# Side-chain swaps in a minibinder against an Acidithiobacillus WGR domain-containing protein

Target, a WGR domain-containing protein from Acidithiobacillus: MRNLAISSRAILNGAVRAAVLPPRSRPLSSVPKPVPKEEAAQQPVPKEKKARTDHRAIANSVSEKIISTRDPDTGWMTGLWEHTKKNRLYQVDLCQDLFGEWLLVDTWWRKNAAFGGRKKTYLGFALTQEQVREAFYAASLRRSRHKYQPIDWRTYR

Starting minibinder, 77 residues: GAEEALRRFAERFREMGDRPEDIRRFQQWFVAELGGAAPPSPEAEEALRRIRRQFDKAPRELKLAYLVAAAIILLNN

Predicted starting complex, target first:
């Protein structure tokens, strides 16, 4: 039964090892945003209301939940998201390296692929609550807009 | 004193495994032993970042020396 906790730690282990290994270079030069043709939107005839997704409200709620999972001994936090249609996972860890500097480690992969990507962003040696809230709000907002769903990393396999 | 703290630091690092919980416990001990959570000065931050760059390049047998150097930076902070 201890191995279930080790499985959740296996996700955290990936984050810690990413923190001590050199990051993959690379910001995604990722895909230039396709430029949609600017269309003068006519006022559409009102349709039956379809609730618009309030990504900011979702991001606030998700980021608060992630922060509430803070490890009381280390202060480390993890958010995990899944895009089921694209079979992608995205993980954001707030952690420290061996020298005590705080960093965010973004890790992404597909379940059926051997490798994804990893990025480290150093936050300094003194971490404020505002830095934490902004980091996880930004991460959550981006995942929400890209149709990722948050999942509980403590139970993920 | 400082010599005793450094001796305990070296011993602790040699005993540290590479599992995340081992690294977490080492960092918790490291912060507690060096006088709590006071942030390093800007000069100490720069020195720590320089040491980290050398640590990352160093062969395993030399990595402890760089961590000891970091501890000295923090003790003199």
């Amino acid at each position: 039964m201890r191995n279930l906790a080790i499985s959740s730690r296996a996700i955290l282990n990936g984050a810690v090892r990413a923190a001590v290994l050199p990051p993959r270079s690379r910001p995604l030069s990722s895909v230039p945003k396709p430029v949609p043709k600017e269309e003068a939107a006519q006022q559409p005839v009102p349709k039956e209301k379809k609730a618009r997704t309030d990504h900011r409200a979702i991001a606030n709620s998700v980021s608060e939940k992630i922060i509430s999972t803070r490890d009381p001994d280390t202060g480390w936090m993890t958010g995990l998201w899944e895009h089921t249609k694209k079979n992608r996972l995205y993980q954001v860890d707030l952690c420290q390296d061996l020298f005590g500097e705080w960093l965010l480690v973004d890790t992404w992969w597909r379940k059926n692929a051997a490798f994804g990507g990893r990025k480290k962003t150093y936050l300094g040696f003194a971490l404020t609550q505002e830095q934490v809230r902004e980091a996880f709000y930004a991460a959550s907002l981006r995942r929400s807009r890209h149709k990722y769903q948050p999942i509980d990393w403590r139970t993920y396999r | 004193g400082a010599e005793e703290a450094l001796r305990r630091f070296a011993e602790r690092f040699r005993e540290m495994g590479d599992r995340p919980e081992d690294i977490r416990r080492f960092q918790q001990w490291f912060v507690a032993e060096l006088g709590g959570a006071a942030p390093p000065s800007p000069e100490a931050e720069e020195a720590l970042r320089r040491i980290r760059r050398q640590f990352d390049k160093a062969p395993r047998e030399l990595k402890l020396a760089y961590l000891v150097a970091a501890a000295i930076i923090l003790l003199n902070n």

The target site included loop residues Pro72–Thr74, Trp76, Leu98, Phe99, Phe125 and Ala126, strand residues Gln96, Asp97, Glu101 and Tyr122, and a helix around Val16. The binder faced it with helices 2–4 and the loop preceding helix 3.

Every structure and binding outcome described here was computed, not measured. Each step modified the parent sequence, meaning the best design up to that point, and swaps were carried forward only where stated.

## Pro20→Asn

The Pro20→Asn variant was predicted to bind about as tightly as the parent sequence. Pro20, in helix 2, had rested against target Asn13, whereas asparagine found no lasting partner. The binder moved, and its Gln27 lost a hydrogen bond to the backbone of target Gln96, without evident net cost.

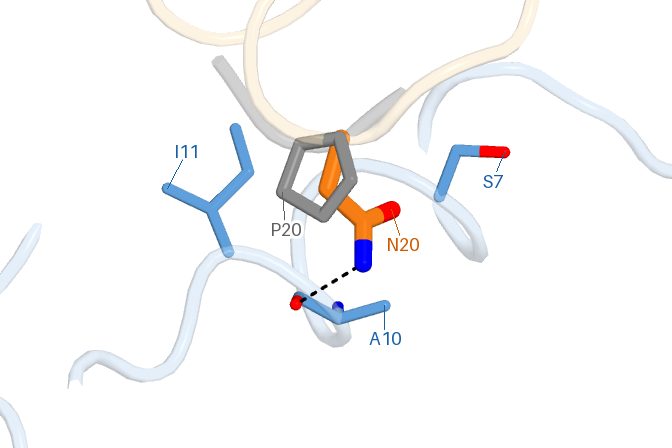
Pro20→Asn near target Ser7, Ala10 and Ile11, with the old side chain gray, the new one orange and target residues blue. Dashes in these pictures mark polar contacts in a single prediction; the text follows the consensus of the predictions, so the two can differ.

## Pro20→Leu, Glu45→Tyr and Arg49→Leu

With Pro20→Leu, Glu45→Tyr and Arg49→Leu, modelled binding dropped sharply. The variant could not be placed reliably. In helix 3, Glu45 and Arg49 had both flanked target Phe125, and Arg49 had formed a salt bridge with target Glu101. Leucine cannot supply that charge, a plausible but unisolated cause.

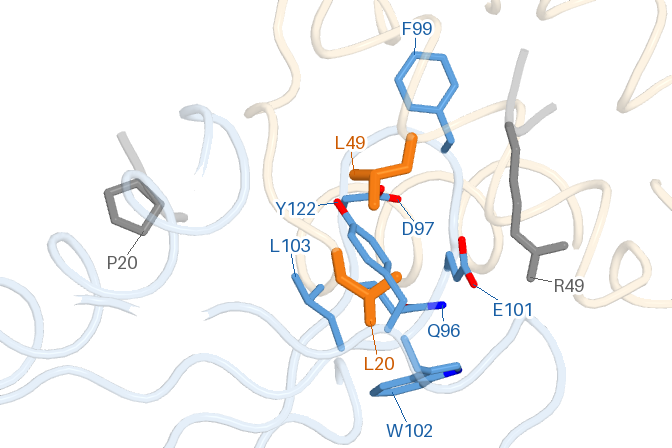
Pro20→Leu and Arg49→Leu overlaid on the parent complex, with target residues including Asp97, Phe99, Glu101 and Tyr122.

## Pro40→Asp

Pro40→Asp rendered the binder far less potent in the prediction. Pro40, in the loop before helix 3, had lain against target Phe125, and the variant had no dependable binding geometry. Proline both stiffens a loop and offers a nonpolar face to an aromatic ring, so aspartate probably sacrificed shape, packing or both.

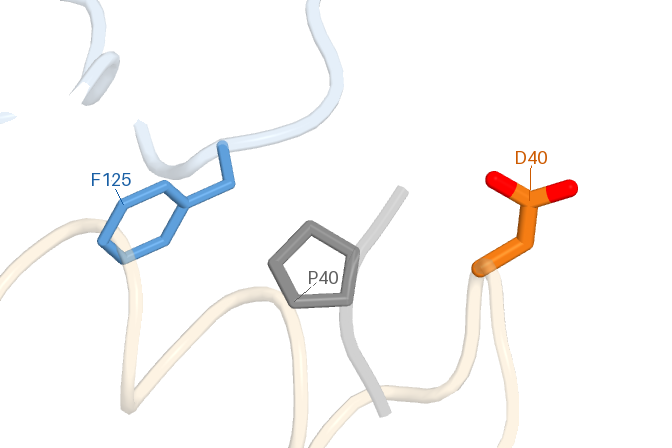
Pro40→Asp overlaid on the parent complex beside target Phe125.

## Pro20→Ala, Glu21→Ser and Asp56→Ser

The variant with Pro20→Ala, Glu21→Ser and Asp56→Ser was predicted to bind about as well as the parent sequence. Pro20's contact with target Asn13 disappeared, as did Asp56's marginal one with target Val20; position 21 had none either way. The binder resettled, bringing its Ile51 against target Phe99 and again losing the Gln27 hydrogen bond. The swapped positions appeared peripheral.

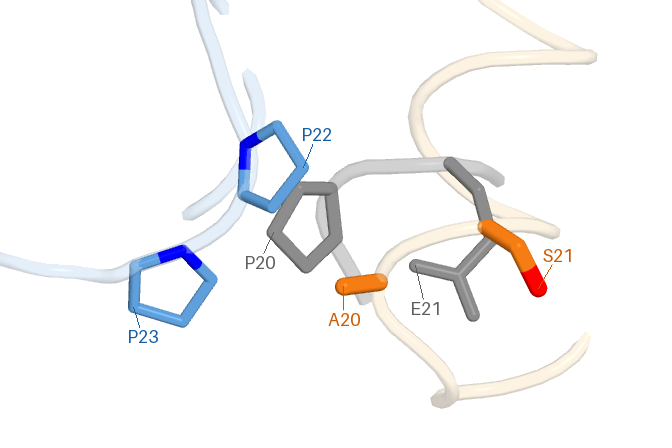
Pro20→Ala and Glu21→Ser, shown with target Pro22 and Pro23.

## Glu21→Lys, Glu45→Asp and Leu67→Gly

Following Glu21→Lys, Glu45→Asp and Leu67→Gly, the binder was expected to bind much less tightly. No reliable complex emerged. Glu21 had lacked a partner and Glu45 had touched target Phe125, while Leu67, in helix 4, had covered target Leu98 and Phe99. Glycine removes that hydrophobic surface and tends to destabilize helices, making it a likely contributor.

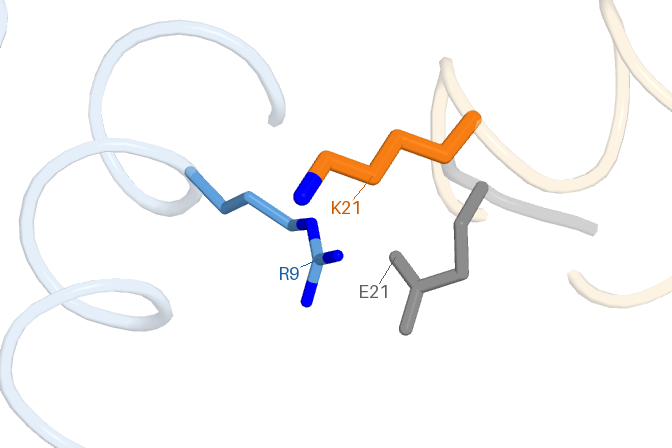
Glu21→Lys overlaid on the parent complex near target Arg9.

## Arg24→Glu, Ile51→Val and Leu67→Pro

Per the model, Arg24→Glu, Ile51→Val and Leu67→Pro probably impaired recognition severely. The variant's position on the target was unresolved. Arg24 had paired with target Asp71 while lying near the like-charged target Arg9, and Ile51 had only grazed target Phe99. Proline may have distorted helix 4 where Leu67 had met target Leu98 and Phe99.

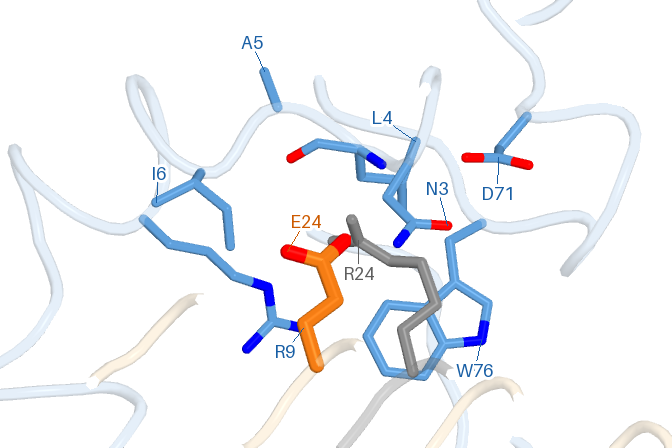
Arg24→Glu, with target residues including Arg9, Asp71 and Trp76.

## Arg24→Glu, Gln28→Arg and Glu45→Gln

The variant with Arg24→Glu, Gln28→Arg and Glu45→Gln was predicted to bind more tightly and became the parent sequence. In the repositioned complex, Arg28 took over the salt bridge to target Asp71, kept Gln28's contact with target Thr74 and added one with target Trp76. Glu24 only brushed target Leu21, and Gln45 stayed against target Phe125.

Moving the positive charge one helical turn may have preserved the ion pair while relieving repulsion from target Arg9. Arg24→Glu was evidently tolerable in this combination, pointing to its companions in the preceding step.

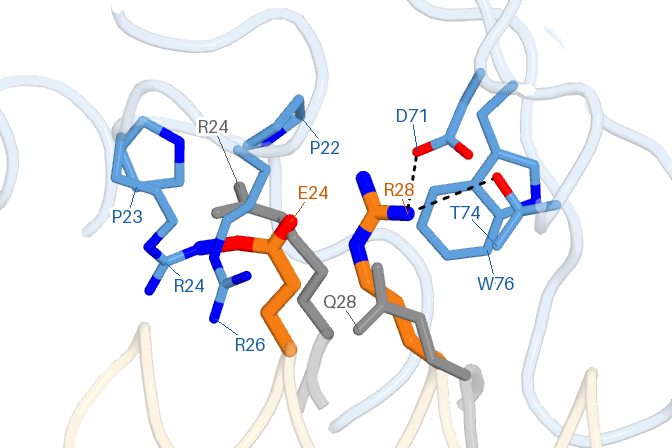
Arg24→Glu and Gln28→Arg, with target residues including Asp71, Thr74 and Trp76.

## Glu24→Asp, Gln27→Leu and Pro40→Tyr

Modelled binding fell steeply with Glu24→Asp, Gln27→Leu and Pro40→Tyr. No arrangement of the complex was trustworthy. Glu24 had been marginal, but Gln27 had contacted target Trp76 and Leu98 and hydrogen-bonded to the target Gln96 backbone, which leucine's side chain cannot do. Pro40 was also removed from target Phe125 again, so several explanations remained open.

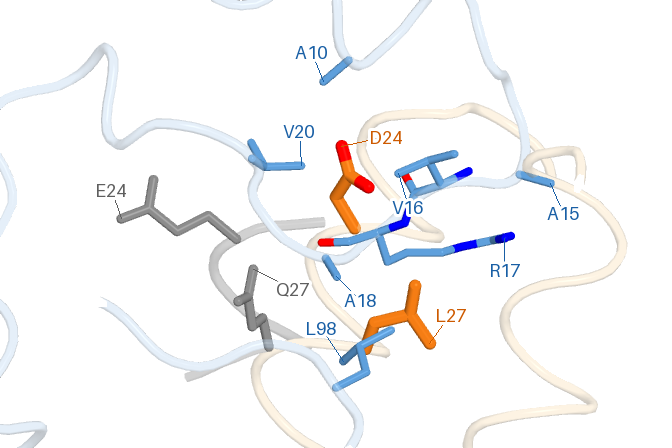
Gln27→Leu and Glu24→Asp overlaid on the parent complex, with target residues including Val16, Val20 and Leu98.

## Arg12→Lys, Val31→Asn and Leu34→Met

Arg12→Lys, Val31→Asn and Leu34→Met raised the binder's predicted potency, and all were carried forward. Val31, in helix 2, had simply leaned on target Gln96; after a change in pose, Asn31 hydrogen-bonded to that residue's backbone. A small amide suits an accessible strand backbone. Positions 12 and 34 made no sustained target contact before or after, though indirect effects could not be excluded.

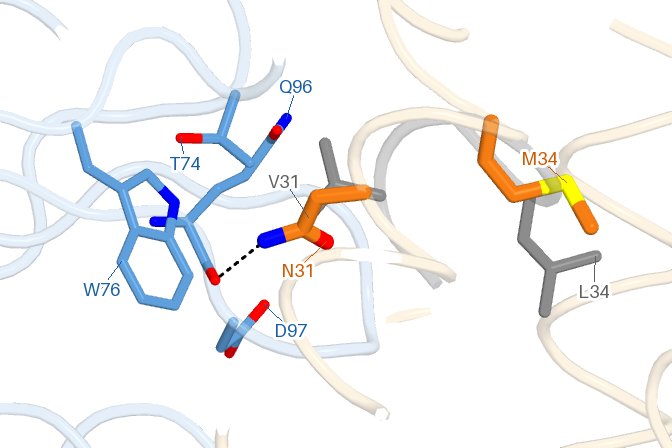
Val31→Asn and Leu34→Met, with target Thr74, Trp76, Gln96 and Asp97.

## Ile23→Glu, Arg52→Glu and Leu67→Lys

The variant with Ile23→Glu, Arg52→Glu and Leu67→Lys was expected to bind far less avidly. It could not be docked with confidence. Arg52 had bridged target Asp97 and Glu101 while lying against target Phe99 and Tyr122, so glutamate there would probably be repelled. The other swaps put charges where Ile23 had met target Val16 and Val20, and where Leu67 had met target Leu98 and Phe99.

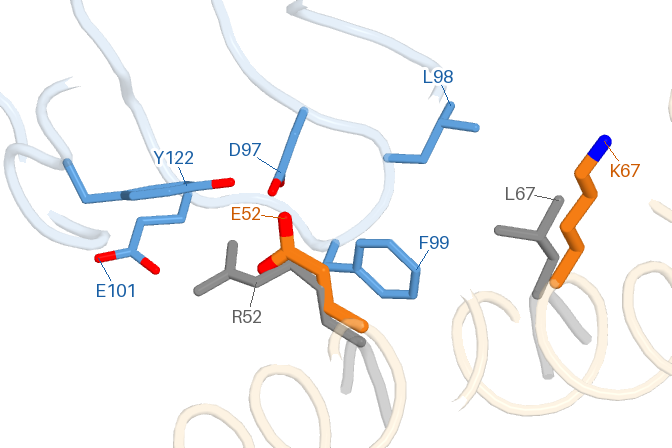
Arg52→Glu and Leu67→Lys overlaid on the parent complex, with target Asp97, Leu98, Phe99, Glu101 and Tyr122.

## Pro39→Val

Following Pro39→Val, the binder was predicted to bind more tightly, and this variant became the parent sequence. Pro39 had touched target Ala126, whereas Val39 reached target Phe125 as well. The binder also adjusted so that its Asn31 nestled against target Gln96. This lone swap suggested that a compact, branched side chain fitted the nonpolar patch better than proline.

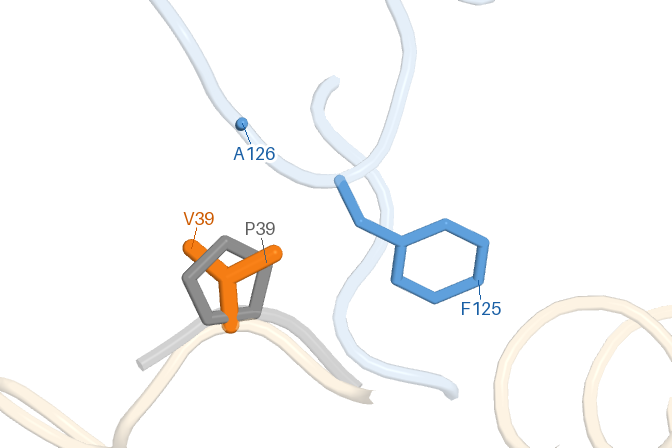
Pro39→Val beside target Phe125 and Ala126.

## Gln27→Arg, Arg28→His and Leu67→Ile

Gln27→Arg, Arg28→His and Leu67→Ile greatly impaired recognition, according to the model. In the altered pose, Arg27 still touched target Trp76 and Leu98 but lacked the bond to the target Gln96 backbone. His28 lay against target Thr74 and Trp76 without a salt bridge to Asp71, and Ile67 reached target Leu98 but no longer Phe99. These losses may have added up.

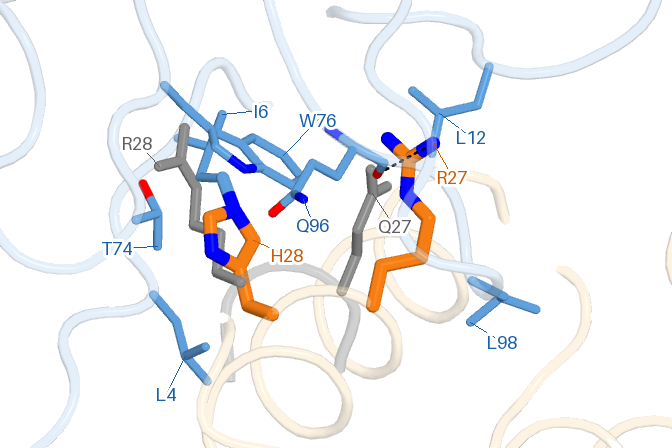
Gln27→Arg and Arg28→His, with target residues including Thr74, Trp76, Gln96 and Leu98.

## Glu24→Lys, Asn31→His and Ala70→Gln

The variant with Glu24→Lys, Asn31→His and Ala70→Gln was predicted to bind much less tightly. Lys24 lacked Glu24's faint contacts with target Ile6 and Trp76. His31 touched target Trp76 and Gln96, but neither it nor binder Gln27 bonded to the Gln96 backbone, and binder Phe30 left target Leu98. Gln70 stayed on target Phe99 and gained a hydrogen bond to the target Leu98 backbone, apparently too little to offset the displacement of helix 2.

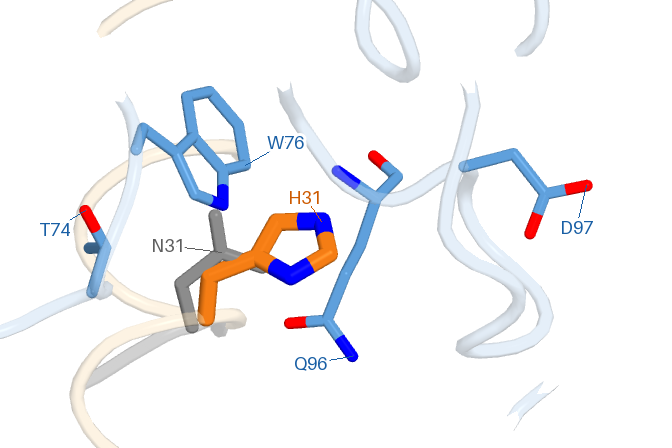
Asn31→His, with target Thr74, Trp76, Gln96 and Asp97.

## Glu24→Arg, Arg28→Gln and Gln45→Glu

With Glu24→Arg, Arg28→Gln and Gln45→Glu, computed binding dropped markedly. These reversions supported the value of the earlier trio as a set. Gln28 lost the links to target Asp71 and Trp76, and Arg24 did not recover its original salt bridge, although Glu45 remained on target Phe125. Binder Gln27 and Asn31 each lost an interaction with target Gln96, and binder Phe30 left target Leu98.

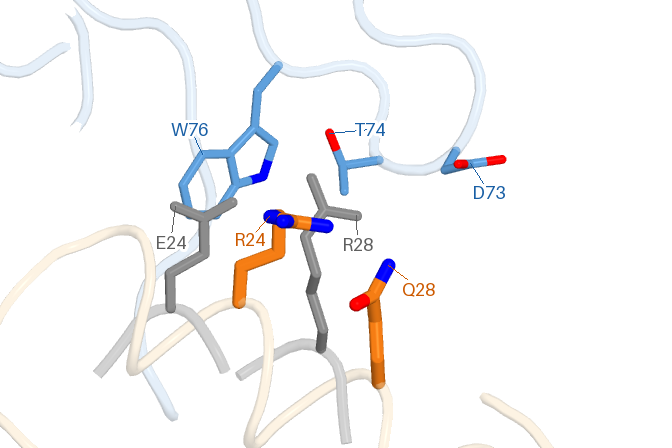
Arg28→Gln and Glu24→Arg, with target Asp73, Thr74 and Trp76.

## Phe26→Ala, Gln27→Leu and Arg28→Gly

Phe26→Ala, Gln27→Leu and Arg28→Gly left the binder far less potent in the model. Ala26 no longer reached target Leu98. Leu27 did, but gave up target Trp76 and the Gln96 backbone bond, while Gly28 lost target Asp71 and Trp76. Stripping three consecutive helix 2 side chains of bulk or polarity probably removed too much of the binding face.

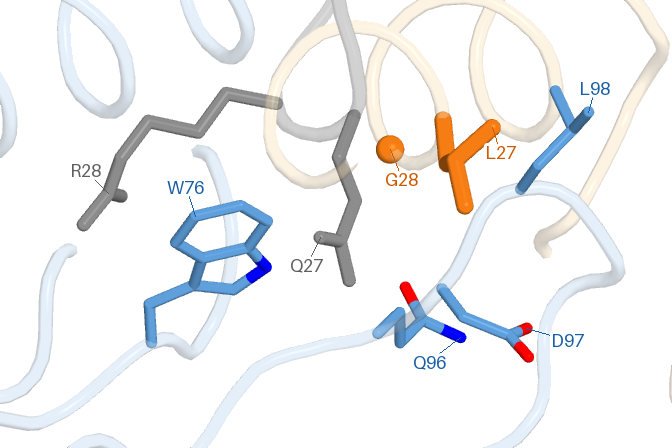
Gln27→Leu and Arg28→Gly, with target Trp76, Gln96, Asp97 and Leu98.

## Glu24→Met, Val39→Leu and Phe55→Met

The variant with Glu24→Met, Val39→Leu and Phe55→Met was predicted to bind far less avidly. Leu39 retained target Phe125 and Ala126, Met55 retained target Phe99, and Met24 lost only faint contacts, so local changes explained little. The binder did move, however, drawing its Gln27 and Arg28 off target Trp76 and loosening its Asn31 from target Gln96.

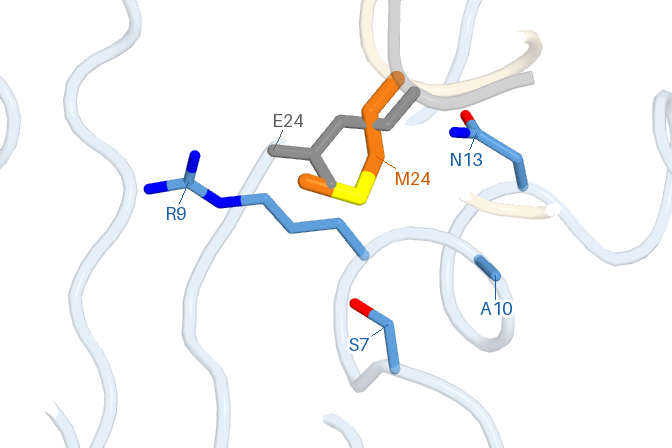
Glu24→Met, with target Ser7, Arg9, Ala10 and Asn13.

## Ile23→Met, Gly35→Arg and Leu74→Arg

Following Ile23→Met, Gly35→Arg and Leu74→Arg, tighter binding was predicted, and the swaps entered the parent sequence. Loop residue Gly35 had lacked a partner, whereas Arg35 formed a salt bridge with target Asp73 and a hydrogen bond to the target Pro72 backbone. In helix 4, Leu74 had only skimmed target Leu98–Gly100; Arg74 lay along Phe99 and bonded to the Leu98 backbone. Met23 just brushed target Leu98.

Arginine's reach and hydrogen-bond donors plausibly suited both loops. Binder Phe55 also gained target Leu98, while Arg28 lost its bridge to target Asp71 and Leu67 left target Phe99.

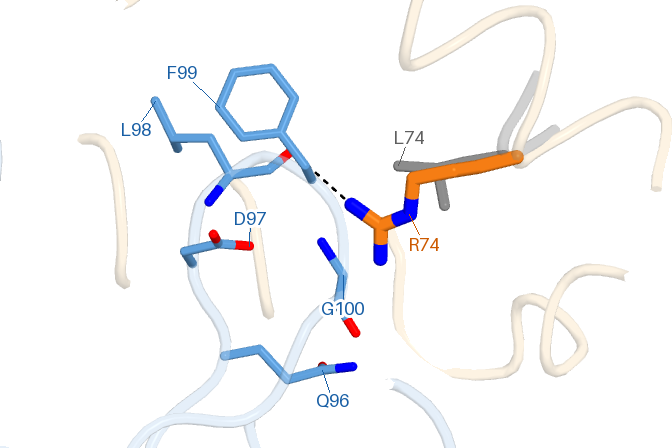
Leu74→Arg beside target Gln96, Asp97, Leu98, Phe99 and Gly100.

## Phe9→Leu, Trp29→Phe and Phe30→His

Per the model, Phe9→Leu, Trp29→Phe and Phe30→His probably impaired recognition. Positions 9 and 29 made no persistent target contact, so shrinking them may have disturbed the binder's own packing. His30 still met target Leu98, but with a more polar ring. Binder Arg35 lost its bond to target Pro72, while Arg28 regained target Asp71 and Arg74 reached target Gly100.

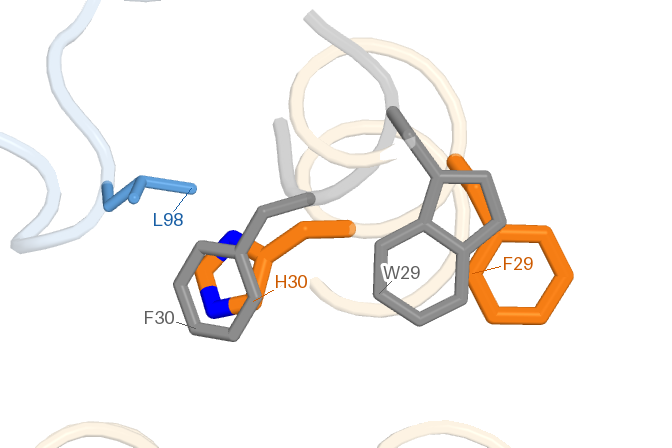
Phe30→His and Trp29→Phe, shown with target Leu98.

## Gln27→Val, Leu48→Met and Arg74→Ile

The variant with Gln27→Val, Leu48→Met and Arg74→Ile was predicted to bind much less tightly. Val27 touched target Val16 and Leu98 but lost Trp76, and neither it nor binder Asn31 bonded to the target Gln96 backbone. Ile74 made no lasting contact, forfeiting the target Leu98 backbone bond. Met48 added target Phe99 to Phe125, and binder Arg28 and Leu67 recovered target Asp71 and Phe99, respectively, but these gains apparently could not replace the hydrogen bonds.

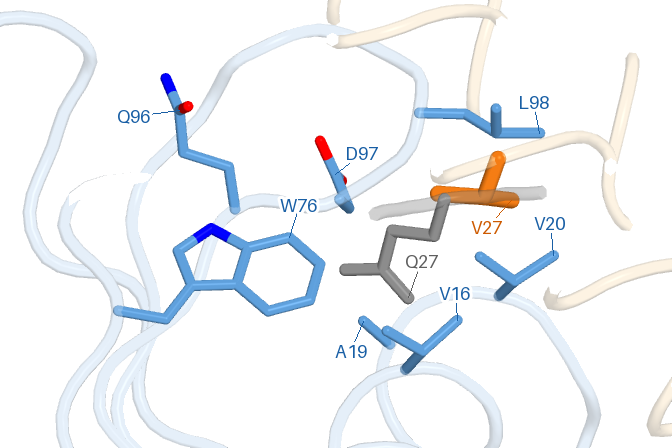
Gln27→Val, with target residues including Val16, Trp76, Gln96 and Leu98.

## The resulting design and the target's preferences

The best design overall came from the Ile23→Met, Gly35→Arg and Leu74→Arg step. Its interface was modelled with confidence, and its predicted binding far exceeded that of the starting design.

Final sequence: GAEEALRRFAEKFREMGDRPEDMERFQRWFNAEMRGAAVPSPEAQEALRRIRRQFDKAPRELKLAYLVAAAIIRLNN

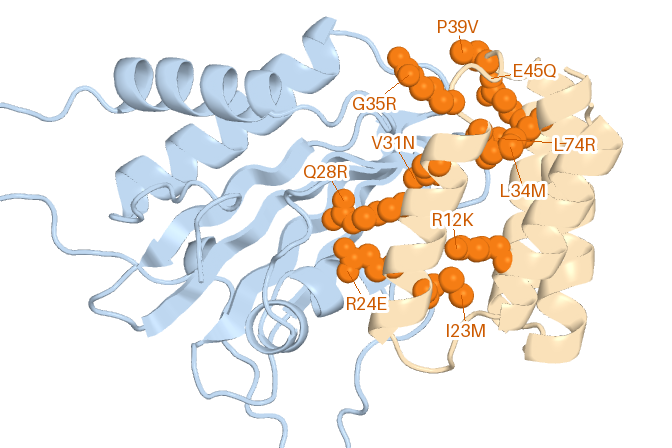
The whole final complex, with the target pale blue, the binder pale orange and side chains that differ from the start as orange spheres.

The predictions favored hydrophobic cover for target Leu98 and Phe99, supplied by binder Phe26, Phe30, Phe55, Leu67 and Ala70. Target Phe125 was enclosed by binder Val39, Pro40, Gln45, Leu48 and Arg49. Only at positions 39 and 40 did single swaps reveal a preference, for valine over proline and proline over aspartate, respectively.

Around this packing, the predictions favored polar side chains able to reach target backbone: amides at binder positions 27 and 31 for Gln96, and arginines at 35 and 74 for Pro72 and Leu98. Positive charge suited the acidic residues, with binder Arg49 and Arg52 meeting target Glu101, Arg52 also meeting Asp97, and Arg35 meeting Asp73. Binder Glu24, Gln27 and Arg28 covered target Trp76, whereas the Asp71 salt bridge did not consistently track with better predictions.

The predictions disfavored variants that replaced binder Pro40, Gln27 or Leu67, removed the charge at 49, reversed it at 52, or shrank the aromatic residues of helix 2. Most of those swaps came in groups, so their individual costs remained uncertain.